The target was a DUF304 domain-containing protein from Georgenia. Its site combined a stretch of short helices and loops near the N terminus with a set of strands carrying both charged and aliphatic side chains.

Target sequence: MPAWADPRQITDPADRTHIFRSPIRTATFGPSELRSVIVDDGSGPRLHLEAKTIDGLDVQQAAALLEALAVQVSQLREATAQP

The starting binder was an antibody Fv: VH: EVQLVESGGGLVQPGGSLRLSCAASGFDFSKVSMNWVRQAPGKGLEWVGEIRSPRRGSTTHYAESVKGRFTISRDDSKNSLYLQMNSLKTEDTAVYYCARGLSYDYYGLFEEKDEYPWGQGTTVTVSS VL: DIVMTQTPLSLSVTPGQPASISCKSSQSLQDPDGINFLNWVLQKPGQSPQRLIYEASRRDSGVPDRFSGSGSGTDFTLKISRVEAEDVGVYYCMQYLKLTTFGQGTKLEIK

The predicted pose of the binder on its target:
């Protein structure tokens, strides 16, 4: 089990030997949010992410989203470095 | 909201056939396994079988008591689960429930709320 | 198949008193990562079953905290710290490590 993965994130026990998934990471910006997860299904770790904006983002919120994304990419780099 | 609605129950003679349906809504049906569970009058719950998601090949597994007689299928374009029951016996008399099973959406980020309903059930009576 | 055995099969409890239901499996329900594949399900009179506890000890949303699950491996317990009238019904344990199987059920009544 890779250090970045959490077995509770894989609901089918038959999949836990070959699919690895991080906890969902959430960053919030007022009512808006960015969520991400790292999954390795046999091709190496990959980042999946999605933003849900409510009433748009002001400049401060958009800048904070950019910083949150940078953190999530850094998490992916670490996951990729630790096969 | 998550809903599961069974239909197709009725009275049938031993040796007969019947097809049950389960209509699903409020979630991505194609991403989950589905189960049939039955309850004979005055008895406990008995698992009948499962069908896995299309990503897992829609493979099926059955309780020994129904293997060879019952067939589970799914139509993901209609969000529907089916149970074909052949060679029915009096001991198959029960309320039949459909229930959502395991999710195979490991990339999902906006999970539905914690609702894991069973359907209301549909009654099958096998009697002369 | 994994056999699930519940005790007691019937339980009559004075309101406000605790209740405890045991579930034993014929094989360990714990996977190599320490997760137990055991649910507790309640069927209230005239209603469809509903899940209360998953992974042996985790409450579903909306389930009162007077319900708690414990145990691991082959021995599991559901406890109700203070039984209320709305808690009547039949409680089932079930495993989903392999092909799903249910315990026999425990009928809880108010005396």
């Amino acid at each position: 089990m890779p250090a970045w993965a959490d077995p509770r994130q894989i609901t089918d026990p038959a999949d836990r030997t070959h699919i690895f998934r991080s906890p969902i990471r959430t960053a919030t910006f007022g009512p808006s949010e960015l969520r991400s997860v790292i999954v390795d299904d046999g091709s190496g770790p990959r980042l999946h992410l999605e933003a849900k904006t409510i009433d748009g983002l002001d400049v401060q919120q958009a800048a904070a989203l950019l910083e949150a994304l940078a953190v999530q990419v850094s998490q992916l780099r670490e996951a990729t470095a630790q096969p | 909201e998550v809903q599961l609605v069974e239909s197709g129950g009725g009275l049938v003679q031993p040796g007969g056939s019947l097809r049950l349906s389960c209509a699903a809504s409020g979630f991505d049906f194609s991403k989950v396994s589905m189960n049939w569970v039955r309850q004979a009058p005055g008895k406990g719950l008995e698992w009948v079988g499962e069908i896995r998601s299309p990503r897992r090949g829609s493979t099926t597994h059955y309780a020994e008591s129904v293997k060879g007689r019952f067939t589970i299928s799914r139509d993901d374009s209609k969000n529907s689960l089916y149970l074909q029951m052949n060679s029915l016996k009096t001991e198959d008399t029960a309320v039949y429930y459909c229930a959502r099973g395991l999710s195979y959406d490991y990339y999902g980020l906006f999970e539905e709320k914690d609702e894991y309903p069973w359907g209301q059930g549909t009654t099958v009576t096998v009697s002369s | 198949d994994i056999v699930m055995t519940q005790t007691p099969l019937s339980l009559s409890v004075t309101p406000g008193q605790p209740a405890s239901i045991s579930c034993k499996s014929s094989q360990s329900l714990q996977d190599p990562d320490g997760i137990n594949f055991l649910n507790w399900v309640l069927q209230k009179p005239g209603q469809s079953p509903q899940r209360l506890i998953y992974e042996a000890s985790r409450r579903d949303s909306g389930v009162p905290d007077r319900f708690s699950g414990s145990g691991s491996g082959t021995d599991f317990t559901l406890k109700i710290s203070r039984v209320e009238a709305e808690d009547v019904g039949v409680y089932y344990c079930m495993q989903y490590l392999k092909l799903t199987t249910f315990g026999q059920g425990t009928k809880l009544e108010i005396k």

Binder residues are marked HC for the heavy chain or LC for the light, and unmarked residues belong to the target. Numbering is sequential along each chain. All structures and effects came from computation, and none from experiment.

In the starting model, CDR-H3 reached from T11 and D12 across to the strands, while the light chain covered P7, R8, P13 and R16. Each mutant was built on, and compared with, the best design so far, called the template.

The first substitution was HC F110W, in CDR-H3, where the phenylalanine lay against E33, R35, E50 and K52. With tryptophan installed, the Fv was predicted to be a superior binder, and it became the template. The indole kept those neighbours and added a hydrogen bond to E50. A broad ring with an NH donor probably suited this patch of long, charged side chains.

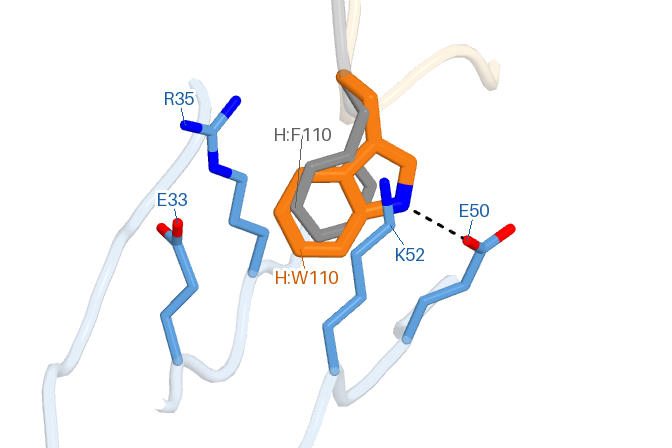
HC F110W beside E33, R35, E50 and K52, with the old side chain gray, the new one orange and target residues blue. Throughout, dashed lines are the polar contacts of just the one model drawn; a bond that most other predictions lack is treated as absent in the text.

HC L109I altered the adjacent leucine, which nestled among I24, R35 to V37 and H48 to E50 and made a backbone hydrogen bond to R35. The bottom line was much poorer predicted binding. The mutant could not be placed reliably on the target. Branching at the beta carbon may have been hard to accommodate so close to the strand.

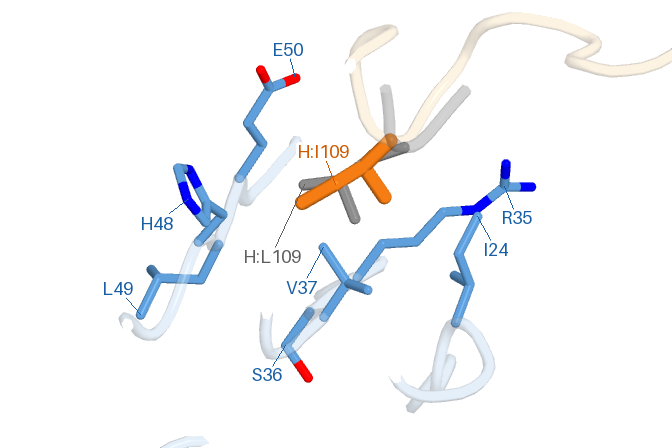
HC L109I with I24, R35, V37, H48 and E50.

HC Y107L replaced a CDR-H3 tyrosine resting on V39 and H48. Computed affinity was similar to that of the template, which was retained. Leucine touched the same residues, suggesting that this contact needed hydrophobic surface more than an aromatic ring.

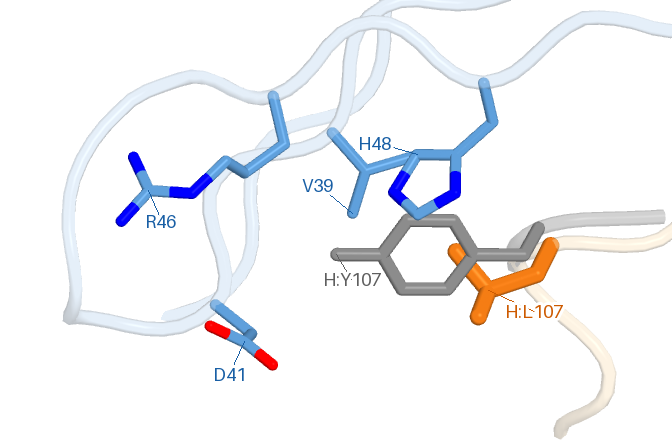
HC Y107L with V39, D41, R46 and H48.

HC Y107R exchanged that same tyrosine over V39 and H48 for a positively charged residue. In this mutant, modelled recognition of the target was far poorer. No dependable pose emerged, so I could only infer that a guanidinium group was a poor stand-in for hydrophobic packing, even with D41 nearby.

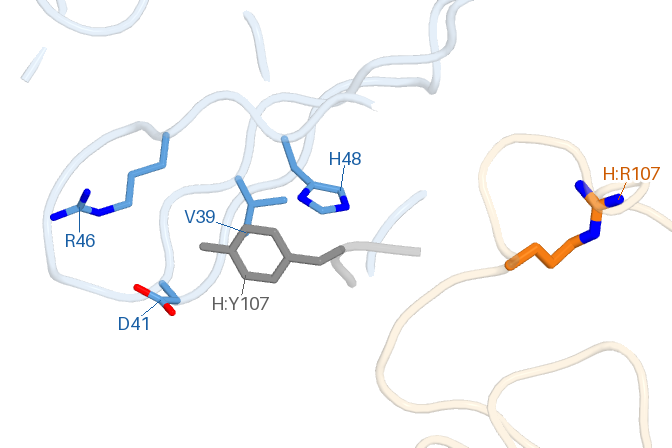
HC Y107R laid onto the template's pose, with V39, D41, R46 and H48.

HC Y106R changed the preceding tyrosine, which contacted I10, D15 and I19, hydrogen-bonded to D15 and made a backbone hydrogen bond to R21. With arginine there, the Fv was expected to be a far inferior binder, and its position on the target was uncertain. The chance of pairing with D15 apparently could not make up for the phenol ring.

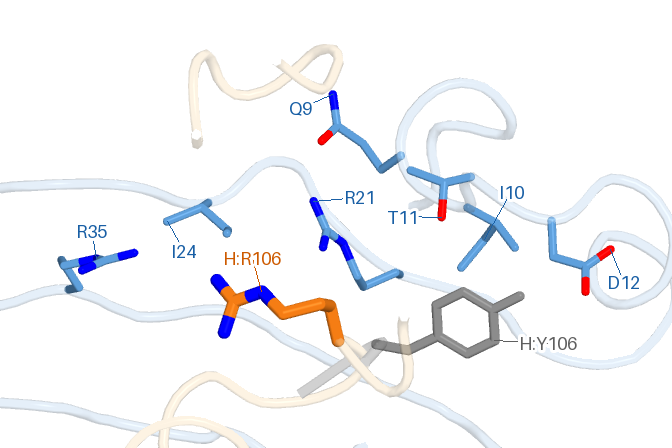
HC Y106R with I10, T11, D12 and R21.

The next mutant combined HC L102N and HC G108S in CDR-H3. The leucine had touched T11, and the glycine had made a backbone hydrogen bond to R21. The net result was greatly improved predicted binding, and both substitutions entered the template. The asparagine formed a backbone hydrogen bond to T11 and lay against D12, while the serine kept the bond to R21. In CDR-H2, HC R55 switched its salt bridge from D15 to D41, and HC R56 gave up D12 and gained a hydrogen bond to H18. Asparagine may have suited the polar target loop, and serine may have restrained CDR-H3, but neither was tested alone.

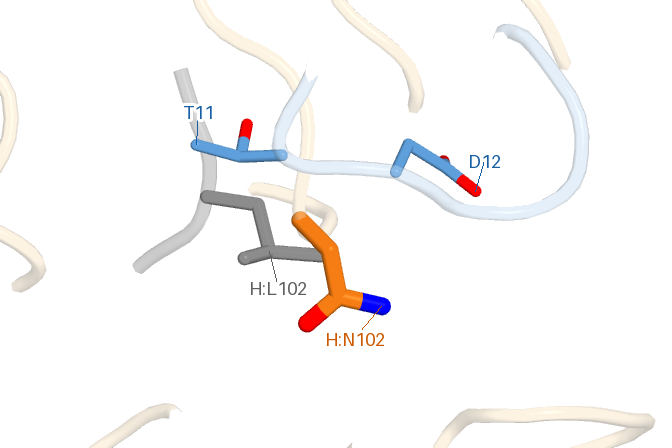
HC L102N with T11 and D12.

HC Y106D returned to the tyrosine among I10, D15 and I19, which now also leaned on R21 and bonded to the D12 backbone. Predicted affinity fell far below the template's. Aspartate kept the backbone bond to R21 and touched I19 and V39, but it put a negative charge beside D15. Repulsion probably compounded the loss of the ring.

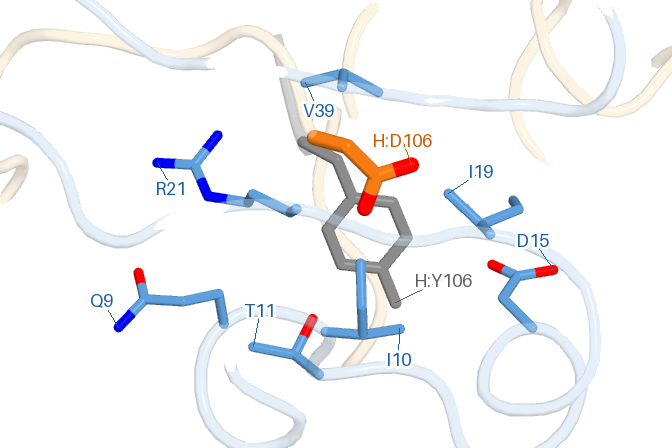
HC Y106D with I10, D15, I19, R21 and V39.

HC Y106P put a small, uncharged ring in place of the same tyrosine by I10 and D15. Recognition was poorer in the model. Proline retained only the I19 contact and the backbone bond to R21, and a new salt bridge from HC E112 to R35 did not rescue it. Since no charge had been introduced, the tyrosine's own packing and hydrogen bonds seemed to matter.

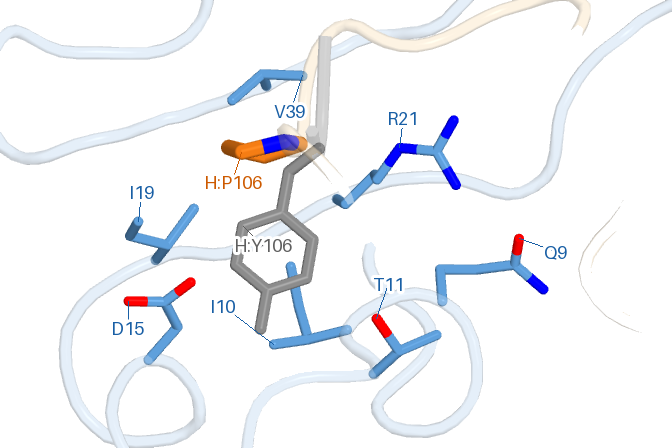
HC Y106P with I10, D15, I19 and R21.

HC S103D and LC D33R were made together. The CDR-H3 serine only grazed T11, D12 and D15, and the CDR-L1 aspartate rested on P7. With this pair installed, the Fv was computed to be a much inferior binder. The arginine reached M1, P7 and R16, while the new aspartate sat close to D12 and D15. I suspected the crowding of carboxylates, although the effects of the two substitutions could not be separated.

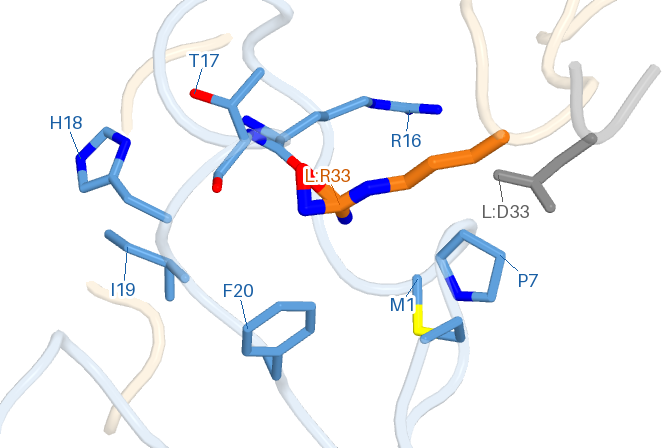
LC D33R with M1, P7 and R16.

HC L109K replaced the leucine lying across I24 and the strands around V37 and H48. The upshot was much poorer predicted binding. Lysine lost the contacts with I24 and E50 and the backbone bond to R35, and HC R55 lost D41. A charged amine was probably costly on this partly hydrophobic surface next to R35.

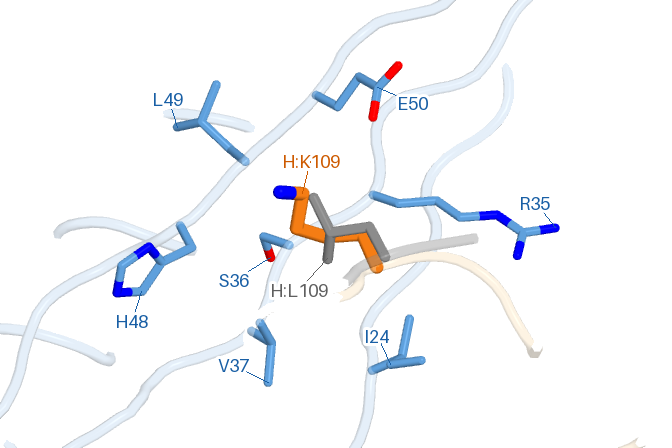
HC L109K with I24, R35, V37, H48 and E50.

LC L97I changed a CDR-L3 leucine that just brushed P13. Modelled affinity stayed about level, and the template was kept. Isoleucine made equally little contact, so the shape of this peripheral side chain probably counted for little.

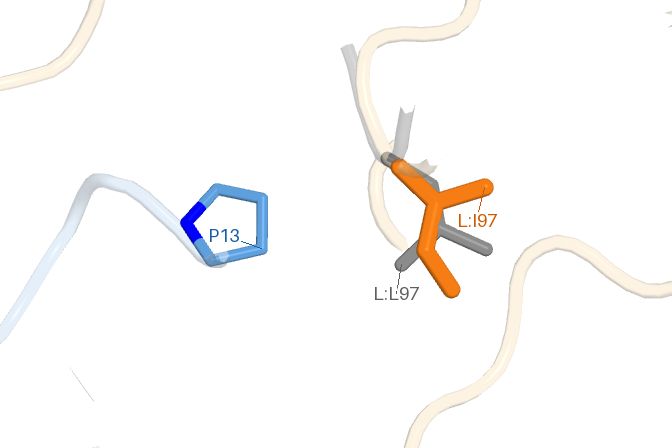
LC L97I with P13.

LC F37L removed a CDR-L1 ring that covered P13 and R16. Predicted recognition was poorer in this mutant. Leucine still reached P13, but both it and LC I35 were out of contact with R16. The flat aromatic face probably supported the arginine in a way that leucine could not.

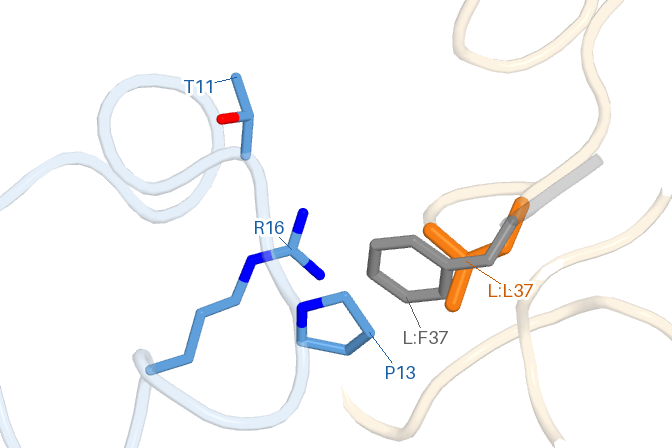
LC F37L with T11, P13 and R16.

HC L109A cut the leucine spanning I24, R35 to V37 and H48 to E50 back to a methyl group. With alanine installed, the Fv was predicted to be a superior binder, and it became the template. Alanine touched only R35 and S36, while HC Y104 gained contact with Q9. The local contacts did not explain the gain. A small residue may have let the loop settle more comfortably, without the branching of isoleucine or the charge of lysine.

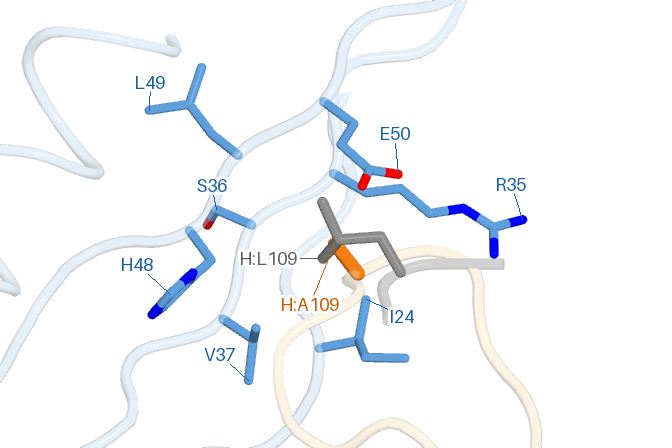
HC L109A with I24, R35, S36, V37 and H48.

HC N102P was then paired with HC W110H. The asparagine had engaged T11 and D12, and the tryptophan had covered E33, R35, E50 and K52. The verdict was much poorer computed binding. Proline touched T11 without the backbone hydrogen bond, and histidine kept the bond to E50 but lost the surrounding packing. Either proline's missing amide hydrogen or histidine's smaller ring could have been responsible, or both.

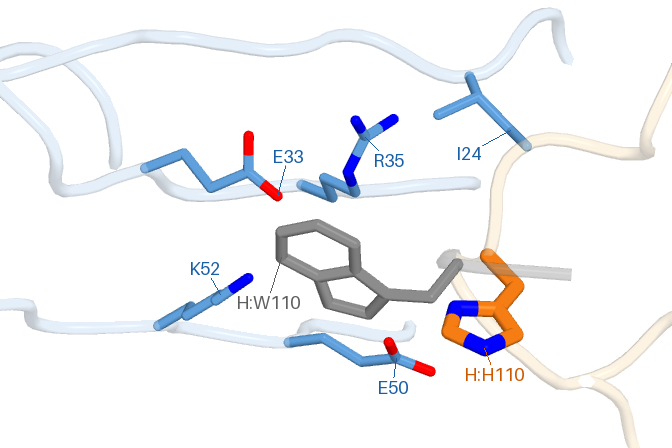
HC W110H with E33, R35, E50 and K52.

LC E55Y replaced a CDR-L2 glutamate that formed a salt bridge with R8. Predicted affinity was similar, so the template kept its glutamate. Tyrosine lay against R8 and T11 and hydrogen-bonded to R16 and to the backbone of R8 and I10. These additions apparently did no more than repay the lost charge pair.

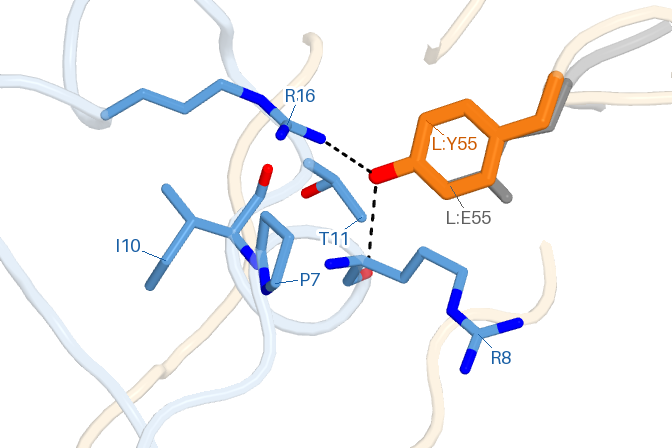
LC E55Y with R8, I10, T11 and R16.

HC R55K and HC Y107F altered partners of D41. The arginine had formed a salt bridge with it, and the tyrosine had hydrogen-bonded to it while resting on V39 and H48. Recognition by this mutant was predicted to be far poorer. The pose shifted, lysine scarcely reached D41, and phenylalanine moved onto the surface once occupied by HC L109. Loosening the hold on D41 may have let the loop slip, but neither substitution could be blamed alone.

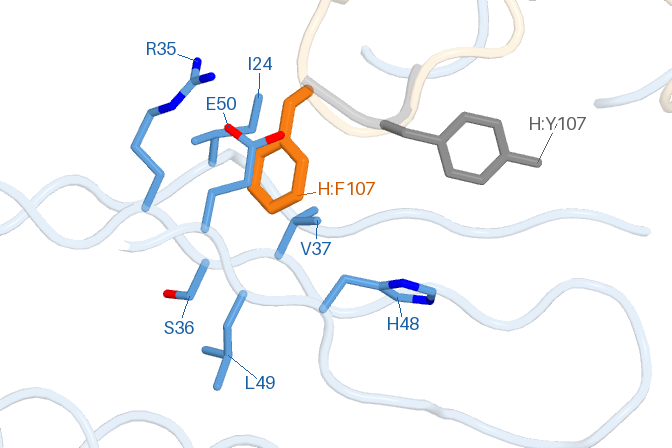
HC Y107F with I24, R35, V37, H48 and E50, the template laid onto the new pose.

The best design overall carried HC L102N, HC G108S, HC L109A and HC F110W, with the light chain unchanged. It was predicted to bind far better than the starting Fv, and its interface was modelled with confidence.

Final sequence: VH: EVQLVESGGGLVQPGGSLRLSCAASGFDFSKVSMNWVRQAPGKGLEWVGEIRSPRRGSTTHYAESVKGRFTISRDDSKNSLYLQMNSLKTEDTAVYYCARGNSYDYYSAWEEKDEYPWGQGTTVTVSS VL: DIVMTQTPLSLSVTPGQPASISCKSSQSLQDPDGINFLNWVLQKPGQSPQRLIYEASRRDSGVPDRFSGSGSGTDFTLKISRVEAEDVGVYYCMQYLKLTTFGQGTKLEIK

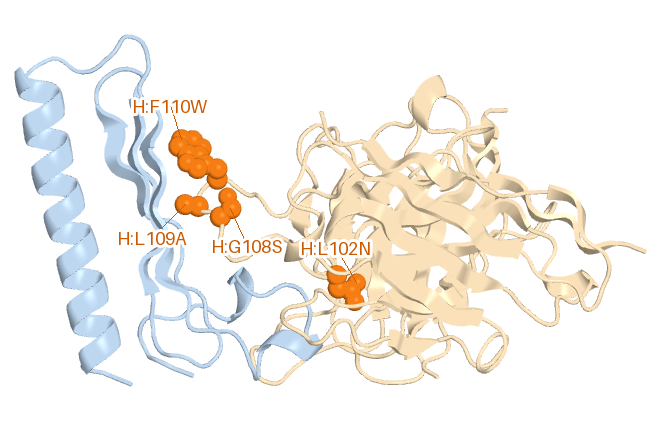
The whole final complex, with the target pale blue, the binder pale orange and side chains that differ from the start as orange spheres.

Taken together, the predictions favored an interface carried by CDR-H3, with tyrosine at HC 106 against I10, D15, I19 and R21, and tryptophan at HC 110 over the charged patch around E50. HC 107 accepted tyrosine or leucine against V39 and H48, while HC 109 did best as alanine despite touching less of the target. The small polar residues HC N102 and HC S108 were favored as a pair. Around this core, the models favored an aromatic ring at LC 37 against P13 and R16, and keeping HC R55 and HC Y107 together on D41. LC 55 and LC 97 tolerated the substitutions tried. The predictions argued against removing the tyrosine at HC 106, placing arginine at HC 107, putting isoleucine or lysine at HC 109 and, more tentatively, adding negative charge near D12 and D15.